Scientist: The target is a bacterial prenyltransferase, with this sequence: MSDMIDRAARFLWESGRVLEQRRFAFLFGGETDPSGVLAALDAHRAPDGGYAYGLEPDVRGPASQPVALAAALRVLAETGALSGPRAGRICDWLAGHTAPDGGVPAVLPSLRPYPHPPRLPVPERPAGQLPATALAVAPLLRAGVRHPWPAGAADFCRRAVGELRLTHPYEARAVVEFLDAAPDRNWGVRQAVRLGELVRDQHLVLLDPRHPEDVSLAPGYAPGEYHLPHDLVPHPESLARAWFTDTELDRGLRYLAAEQREDGGWPLRRAKWSPTVEVAARPGATLAALLTLRAYRRLPG

The starting design is a 74-residue minibinder: GLPLWIQALRLVFIYGSEEEYREGLYLLKDLVEADPGNQKLREILVALRRYAKRQYPDFVDPEIDEFIEEMERS

In silico complex, binder last:
């Protein structure tokens, strides 16, 4: 139908993994049966019940990592398949790798011998981390998964969110997912307001693409690498929608729509630590761009 | 321009190395000493210390710890 969608489909056909190709067919191609997506996702399951094998392109190797389980949970949630024994096994795995504080780290020491970002800390005894725990628990809360793990993880996230006085764009994005899924709606609204104040006070988001000098570079970002409102607010129903004016959001969405490259895909927000990882990550970024544009009714048709 | 405390945070990665966290903590300590009544700077210093500890559980800086304790008593 649209040139934008057709060009993205070609990009995913040429450069996407089977997983991204099946996700595209399900999300945009009229396929209503998630079985193709689930089969592609299952190729990344590890023997211990977690996920590995480059499901998360930044971390590779055969050992399950919490960041890979969070990626799997996102896929399961988007297909409506986050329930039953699969959800239970994921929660069992997360429970078995929860730190004493109730959270999970992004990665475990088992990652050390395998390819991962050079600046990514892999401590011997990792503590729970808010971004990792929020991304894992939010989809479970939204889906209403019955298991012991989500309650304790949510408690960890509530405590860590209440203590925030500084943030990072990656952390803020993860916390938005948690706040949108939090059972206590009034608390969630209050924390979203406070988080939005932190995000704006720290100048973490490029509000006008013509003035990149107004944004503060977050740690790990090079000059010219910045986030726009839609990176934190990928859909209009989020509590974080109120952080940005209609004008600020519209500027970001127009920028996003214009970012489609000649090959039909979307660029990454920041350079990856390896060209191979960049190739592997762009299909997911392309799906995310299309989903965001659809959520804001900016896709043709 | 950006406020001075934002510039201090840009010199120090919130998720940076132990050395980068230590440099940022001392920069914030200097800013607090220059403006002791500035409650925002005091909160930022405490928050950055918390991030350092979360990122590096064995992180210790006795001078920063003592400064924060003294600051909170006053």
């Amino acid at each position: 139908m649209s040139d934008m969608i057709d060009r993205a489909a070609r990009f995913l056909w040429e450069s996407g993994r089977v997983l991204e190709q099946r996700r595209f067919a399900f999300l945009f191609g009229g396929e209503t049966d998630p079985s193709g997506v689930l089969a592609a996702l299952d190729a990344h399951r590890a023997p211990d019940g977690g996920y590995a094998y480059g499901l998360e392109p930044d971390v590779r190797g055969p050992a399950s990592q919490p960041v890979a389980l969070a990626a799997a949970l996102r896929v399961l949630a988007e297909t409506g398949a986050l329930s039953g024994p699969r959800a239970g096994r994921i929660c069992d795995w997360l429970a078995g790798h929860t730190a004493p504080d109730g959270g999970v780290p992004a990665v475990l020491p088992s990652l050390r011998p395998y390819p991962h970002p050079p600046r990514l800390p892999v401590p011997e005894r990792p503590a729970g981390q808010l971004p990792a725990t929020a991304l894992a628990v939010a989809p479970l809360l939204r889906a209403g998964v019955r298991h012991p793990w989500p309650a304790g993880a949510a408690d960890f996230c509530r405590r860590a969110v209440g203590e925030l006085r500084l943030t990072h764009p990656y952390e803020a994005r993860a916390v938005v997912e948690f706040l949108d899924a939090a059972p206590d709606r009034n608390w969630g609204v209050r924390q979203a307001v406070r988080l939005g104040e932190l995000v704006r006070d720290q100048h973490l988001v490029l509000l006008d693409p013509r003035h990149p000098e107004d944004v503060s570079l977050a740690p790990g970002y090079a000059p010219g690498e910045y986030h726009l409102p839609h990176d934190l607010v990928p859909h209009p129903e989020s509590l974080a929608r109120a952080w940005f004016t209609d004008t600020e959001l519209d500027r970001g969405l127009r920028y996003l729509a214009a970012e489609q490259r000649e090959d039909g895909g979307w660029p990454l927000r920041r350079a990856k630590w390896s060209p191979t990882v960049e190739v592997a990550a762009r299909p997911g970024a392309t799906l995310a761009a299309l989903l965001t544009l659809r959520a804001y009714r900016r896709l043709p048709g | 321009g950006l406020p001075l405390w934002i510039q201090a945070l840009r010199l120090v990665f919130i998720y940076g190395s132990e050395e980068e966290y230590r440099e940022g903590l001392y920069l914030l300590k200097d800013l607090v000493e220059a403006d002791p009544g500035n409650q925002k700077l005091r909160e930022i210093l405490v928050a950055l210390r918390r991030y350092a500890k979360r990122q590096y559980p064995d992180f210790v800086d006795p001078e920063i710890d003592e400064f924060i304790e003294e600051m909170e008593r006053s």

How does it sit on the target?

Colleague: Its third helix lies against a target loop. Binder Ile44, Ala47 and Tyr51 gather around target Leu166, joined by Leu9 from the first helix, and Tyr51 hydrogen-bonds to target Glu171. The binder's N-terminal end rests near target Gln202 and His203. Binder Glu20, Lys40 and Arg54 form salt bridges with target Arg119, Asp201 and Glu163, respectively. Nothing here comes from an assay; the structures and all effects on binding are computed.

Scientist: Is Tyr15Ala+Ala47Phe in the binder bad news for binding?

Colleague: Yes, the prediction is very bad news. Binder Tyr15, in a loop, has no steady contact at this stage, while Ala47 rests on target Leu166. The mutant has no reliable pose. Phenylalanine may crowd the target loop, but either substitution could be responsible.

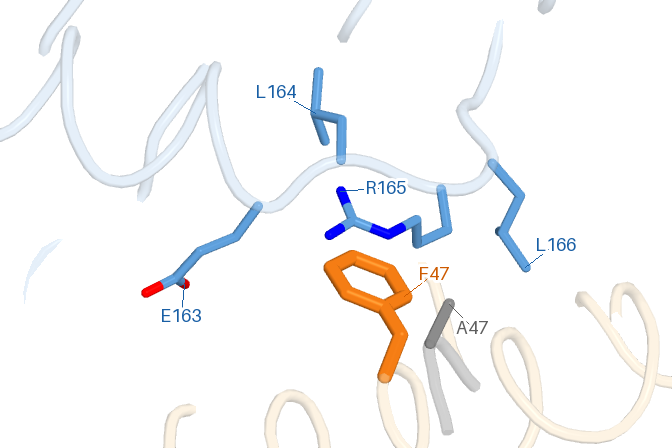
Ala47Phe, with the old side chain in gray, the new one in orange, and target Glu163, Leu164, Arg165 and Leu166 in blue. Only one of the repeated predictions is pictured each time, with dashes for its possible hydrogen bonds; the text follows the consensus of the predictions, so the two can differ.

Scientist: Would the Ile6Lys mutant bind better or worse than the running best?

Colleague: Worse, by the prediction. Binder Ile6, in the first helix, lies against target Gln202 and His203, and with lysine the binder's placement becomes uncertain. A flexible, charged side chain probably replaces that compact packing poorly.

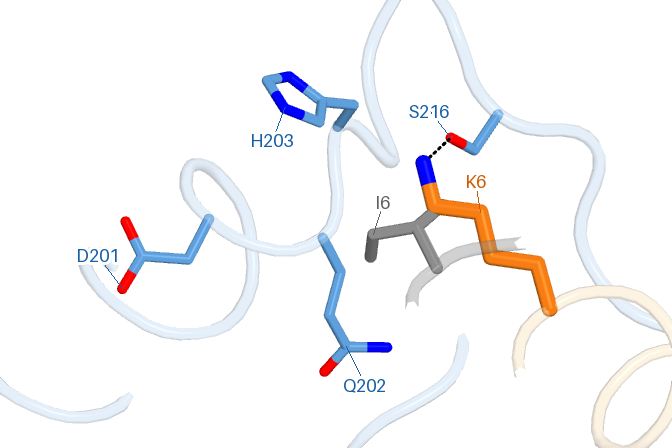
Ile6Lys beside target Asp201, Gln202, His203 and Ser216.

Scientist: Gain, loss or no change from Arg10Val+Phe13Met?

Colleague: A predicted loss. Binder Arg10 grazes target Ser216 and Leu217 from the first helix, and Phe13, in the following loop, leans on target Pro219. The mutant settles into no clear pose, so contacts cannot apportion the loss.

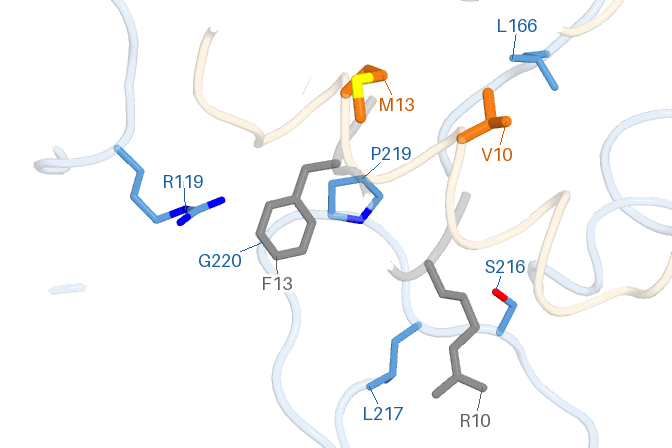
Arg10Val+Phe13Met overlaid on the earlier pose, near target Ser216, Leu217 and Pro219.

Scientist: Up, down or flat: binding after Leu2Ser+Ala47Glu?

Colleague: Down, as modelled, with no dependable pose. Binder Leu2 touches target His203 and Ser216, and serine offers less nonpolar surface. Glutamate at binder position 47 would put a charge beside target Leu166. Either could hurt.

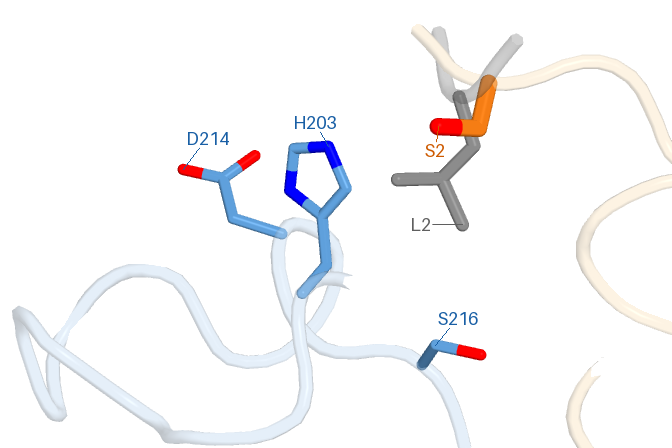
Leu2Ser overlaid on the earlier pose, with target His203, Asp214 and Ser216.

Scientist: Describe how Ile44Trp+Leu48His binds compared with the running best.

Colleague: It is predicted to bind more weakly. In the binder's third helix, Ile44 sits against target Leu166 and Leu48 just brushes it. The mutant cannot be placed with confidence; perhaps a bulky ring and a polar one suit that leucine less well than aliphatic side chains do.

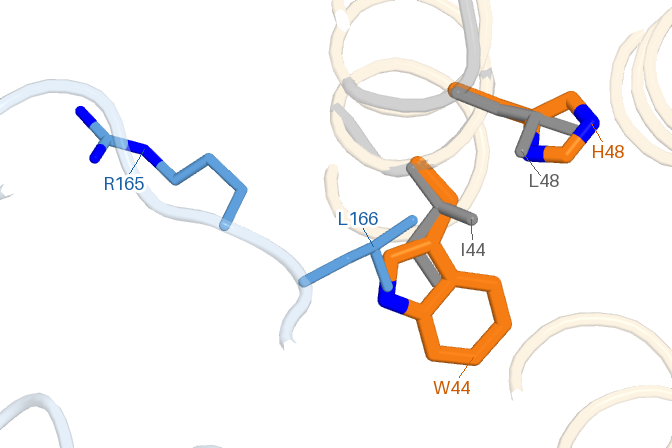
Ile44Trp+Leu48His overlaid on the earlier pose, beside target Arg165 and Leu166.

Scientist: Is Ala8Leu+Phe13Gln bad news for binding?

Colleague: No, the prediction is very good news, and this mutant becomes the running best. Binder position 8, in the first helix, has no steady target contact as either alanine or leucine, and Gln13 rests on target Pro219 as phenylalanine does. The pose shifts, however. Binder Ile14 gains packing against target Thr167, and binder Tyr15 against target Pro131 and Glu171. Meanwhile binder Leu2 leaves target Ser216, and binder Trp5 and Ile6 leave target Gln202.

Leucine might alter packing within the binder, or glutamine might let the loop settle differently. Neither is tested alone, so the credit belongs to the pair.

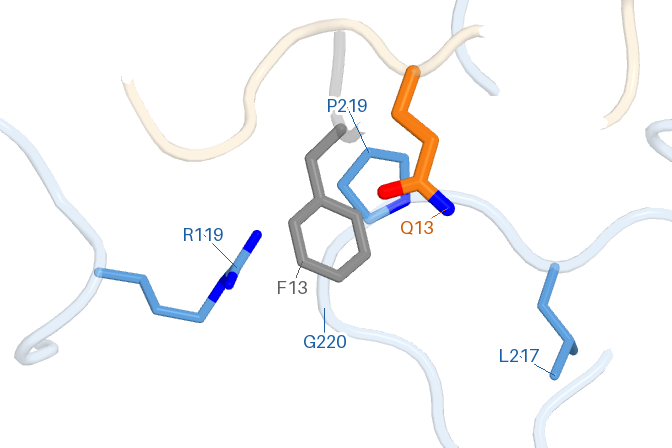
Phe13Gln with target Arg119, Leu217, Pro219 and Gly220.

Scientist: Would Arg10Tyr+Asp58Lys bind better or worse than this running best?

Colleague: Far worse, the prediction says, and its pose is unresolved. In the running best, binder Arg10 packs against target Ser216 and hydrogen-bonds to it, while binder Asp58, in a loop, skims target Arg125. A rigid tyrosine may miss that hydrogen bond, and lysine may repel the target arginine, but the effects cannot be separated.

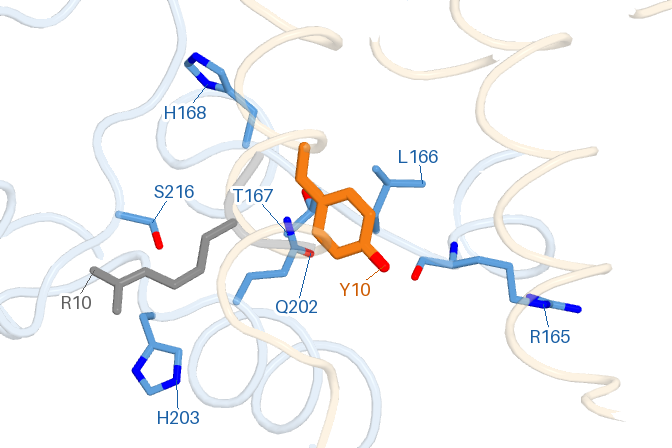
Arg10Tyr overlaid on the earlier pose, with target Leu166, His168, His203 and Ser216.

Scientist: Gain, loss or no change from Tyr51Arg?

Colleague: Essentially no predicted change, so the running best keeps tyrosine. Binder Tyr51 packs against target Leu166 and Glu171, hydrogen-bonding to the leucine's backbone and to the glutamate. Arginine preserves the backbone bond and forms a salt bridge with Glu171, which may offset the lost ring packing.

The pose also shifts. Binder Arg10 trades its hydrogen bond to target Ser216 for packing with Leu217, binder Ile14 moves from target Thr167 to Tyr170 and Glu171, and binder Tyr15 loses target His168.

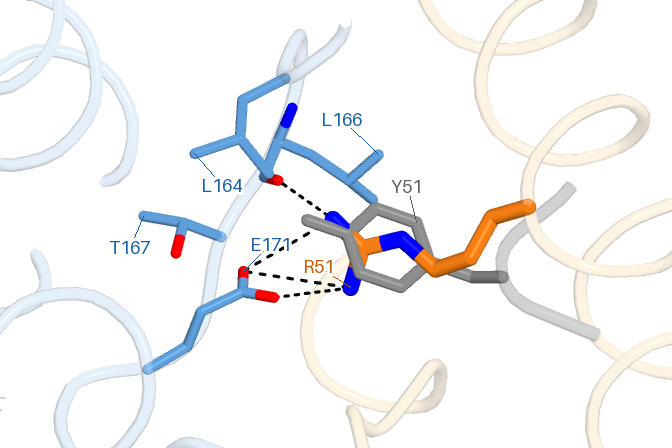
Tyr51Arg among target Leu164, Leu166, Thr167 and Glu171.

Scientist: Up, down or flat after Leu11Tyr?

Colleague: Predicted binding is sharply down. Binder Leu11, in the first helix, makes no steady target contact, and the mutant has no trustworthy pose, so contacts don't explain it. The larger ring might disturb the binder's own packing.

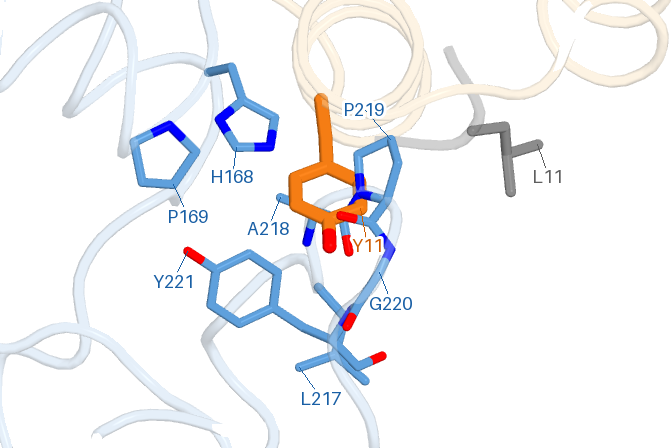
Leu11Tyr overlaid on the earlier pose, with target His168, Pro169, Leu217 and Tyr221.

Scientist: How does Gln13Met+Tyr15Asn bind compared with the running best?

Colleague: Much more weakly, as computed, and without a clear placement. Binder Gln13 touches target Pro219, while binder Tyr15 now lies against target Pro131, His168 and Glu171 and hydrogen-bonds to that glutamate. Asparagine is probably too short to do the same, though methionine may contribute to the loss.

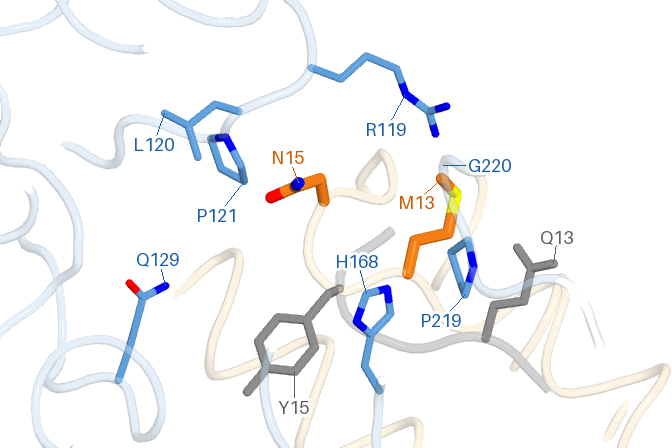
Gln13Met+Tyr15Asn near target Arg119, Gln129, His168 and Pro219.

Scientist: Is Tyr15Arg+Ala47Tyr bad news for binding?

Colleague: Yes, it is expected to be very bad news. The mutant gives up binder Tyr15's ring and puts a large one at binder position 47, where alanine now meets target Arg165. No convincing pose emerges. Lost packing and crowding are both plausible.

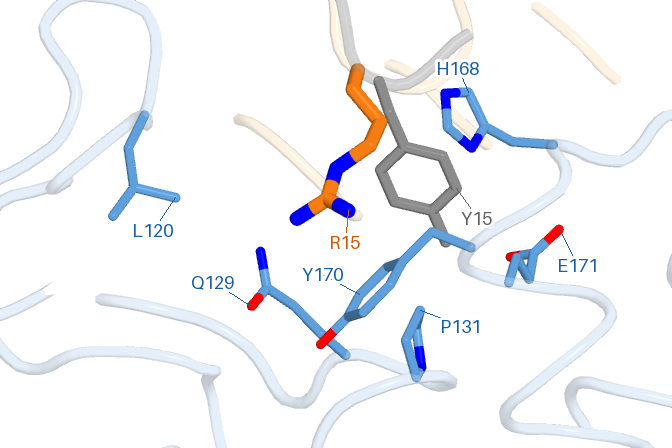
Tyr15Arg with target Gln129, Pro131, His168 and Glu171.

Scientist: Would Tyr15Arg alone bind better or worse than the running best?

Colleague: Far worse in the prediction, again with no settled pose, so this substitution is enough to do the damage. Arginine could in principle pair with target Glu171, as it does from binder position 51. Position 15 seems to depend more on the ring's fit against target Pro131 and His168.

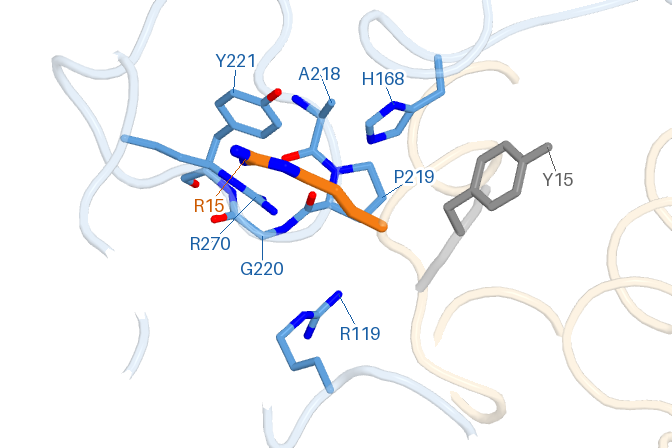
Tyr15Arg overlaid on the earlier pose, with target Arg119, His168, Tyr221 and Arg270.

Scientist: Gain, loss or no change from Gln55Trp+Tyr56His?

Colleague: A large predicted loss. Binder Gln55 ends the third helix, Tyr56 follows it, and both lean on target Pro121. The mutant's position is uncertain, but reshaping both side chains may spoil the fit around that proline.

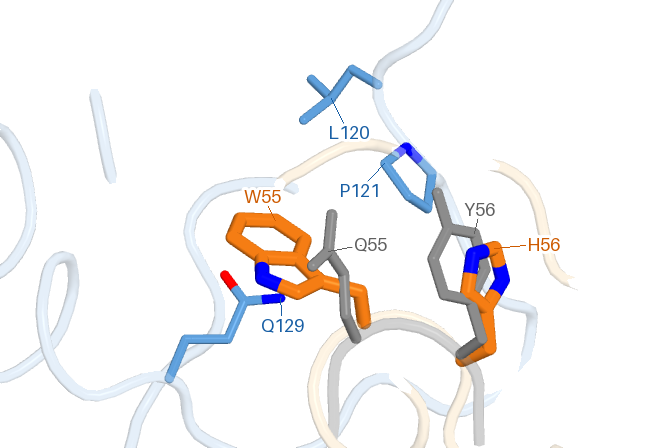
Gln55Trp+Tyr56His beside target Leu120, Pro121 and Gln129.

Scientist: Up, down or flat with just Gln55His?

Colleague: Far down, as modelled. Even with binder Tyr56 intact, there is no reliable pose. Both rings tried at binder position 55 appear in poor mutants, suggesting that flexible glutamine fits against target Pro121 more easily.

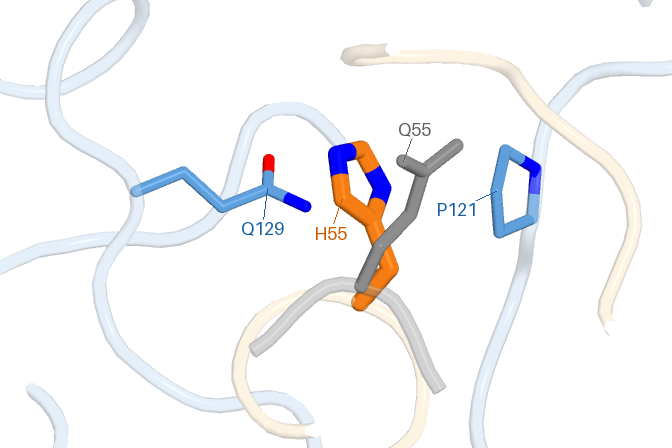
Gln55His beside target Pro121 and Gln129.

Scientist: Describe how Ala47Gly binds compared with the running best.

Colleague: It is predicted to bind more tightly and becomes the running best. Binder Ala47 presses against target Arg165, whereas glycine only grazes Arg165 and Leu166. The pose shifts, and binder Leu2 gains packing with target Asp214, Val215 and Ser216. Binder Arg10 loses its hold on target Ser216, and binder Gln13 leaves target Pro219.

Glycine usually costs a helix some stability, but removing the methyl group may let the whole binder seat itself better. That would fit the poor showing of larger residues here, although each comes with another substitution.

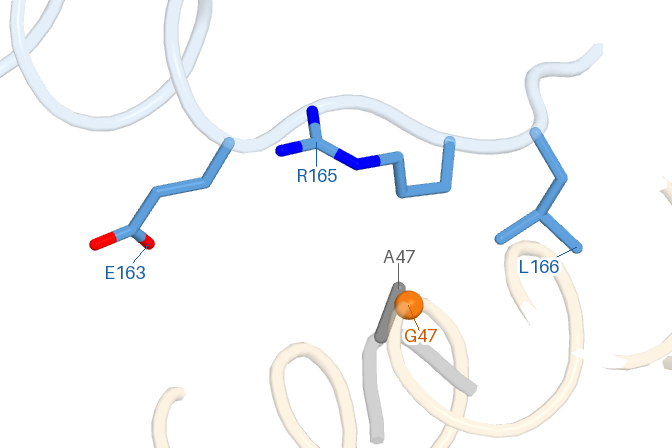
Ala47Gly next to target Glu163, Arg165 and Leu166.

Scientist: Is Ile14Leu+Arg50His bad news for binding?

Colleague: Yes, very bad news in the prediction. At binder loop position 14, leucine contacts target His168 just as isoleucine does. In the binder's third helix, His50 still touches target Glu163 and avoids Arg50's closeness to the positive target Arg165, but loses the hydrogen bond to Glu163's backbone.

Elsewhere, binder Trp5, Ile6 and Leu9 gain packing with target Gln202. However, binder Ile6 loses a backbone hydrogen bond with target Ser216, and binder Tyr15 loses its packing with target Pro131 and its hydrogen bond to Glu171. Those losses probably outweigh the new packing, though neither substitution can be singled out.

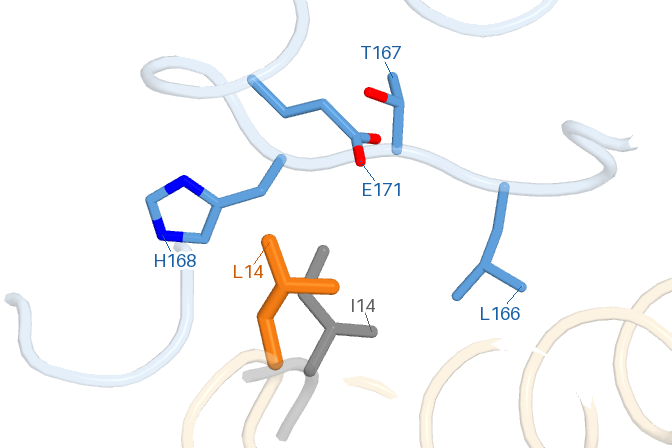
Ile14Leu with target Leu166, Thr167, His168 and Glu171.

Scientist: Which design is best overall?

Colleague: The one carrying Ala8Leu+Phe13Gln+Ala47Gly, which has a confidently modelled interface and is predicted to bind far better than the start. Its sequence is: GLPLWIQLLRLVQIYGSEEEYREGLYLLKDLVEADPGNQKLREILVGLRRYAKRQYPDFVDPEIDEFIEEMERS

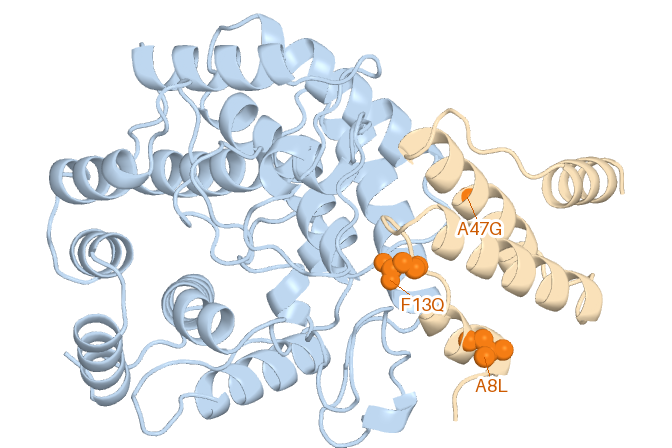
The final complex, with the target in pale blue, the binder in pale orange and the positions changed by Ala8Leu+Phe13Gln+Ala47Gly as orange spheres.

Scientist: What does this target want from a binder?

Colleague: The predictions favor packing combined with hydrogen bonds around target Leu166 and Glu171. On the binder, that means tyrosine at 15, an aliphatic residue at 44, and a long hydrogen-bond donor at 51, where tyrosine and arginine do about equally well. They favor glycine at 47, and Leu8 with Gln13 as a pair, apparently for how these seat the binder.

Around that center, the favored design keeps nonpolar Leu2 and Ile6 against target His203, and its Arg10 and Arg50 reach the backbones of target Tyr221 and Glu163. Binder Glu20, Lys40 and Arg54 retain their salt bridges, though no mutant tests them.

The predictions argue against lysine at binder position 6, tyrosine at 11, arginine at 15 and histidine at 55, each harmful alone. From paired substitutions, and so less firmly, they also discourage bulky residues at 44 and 47 and short ones at 15.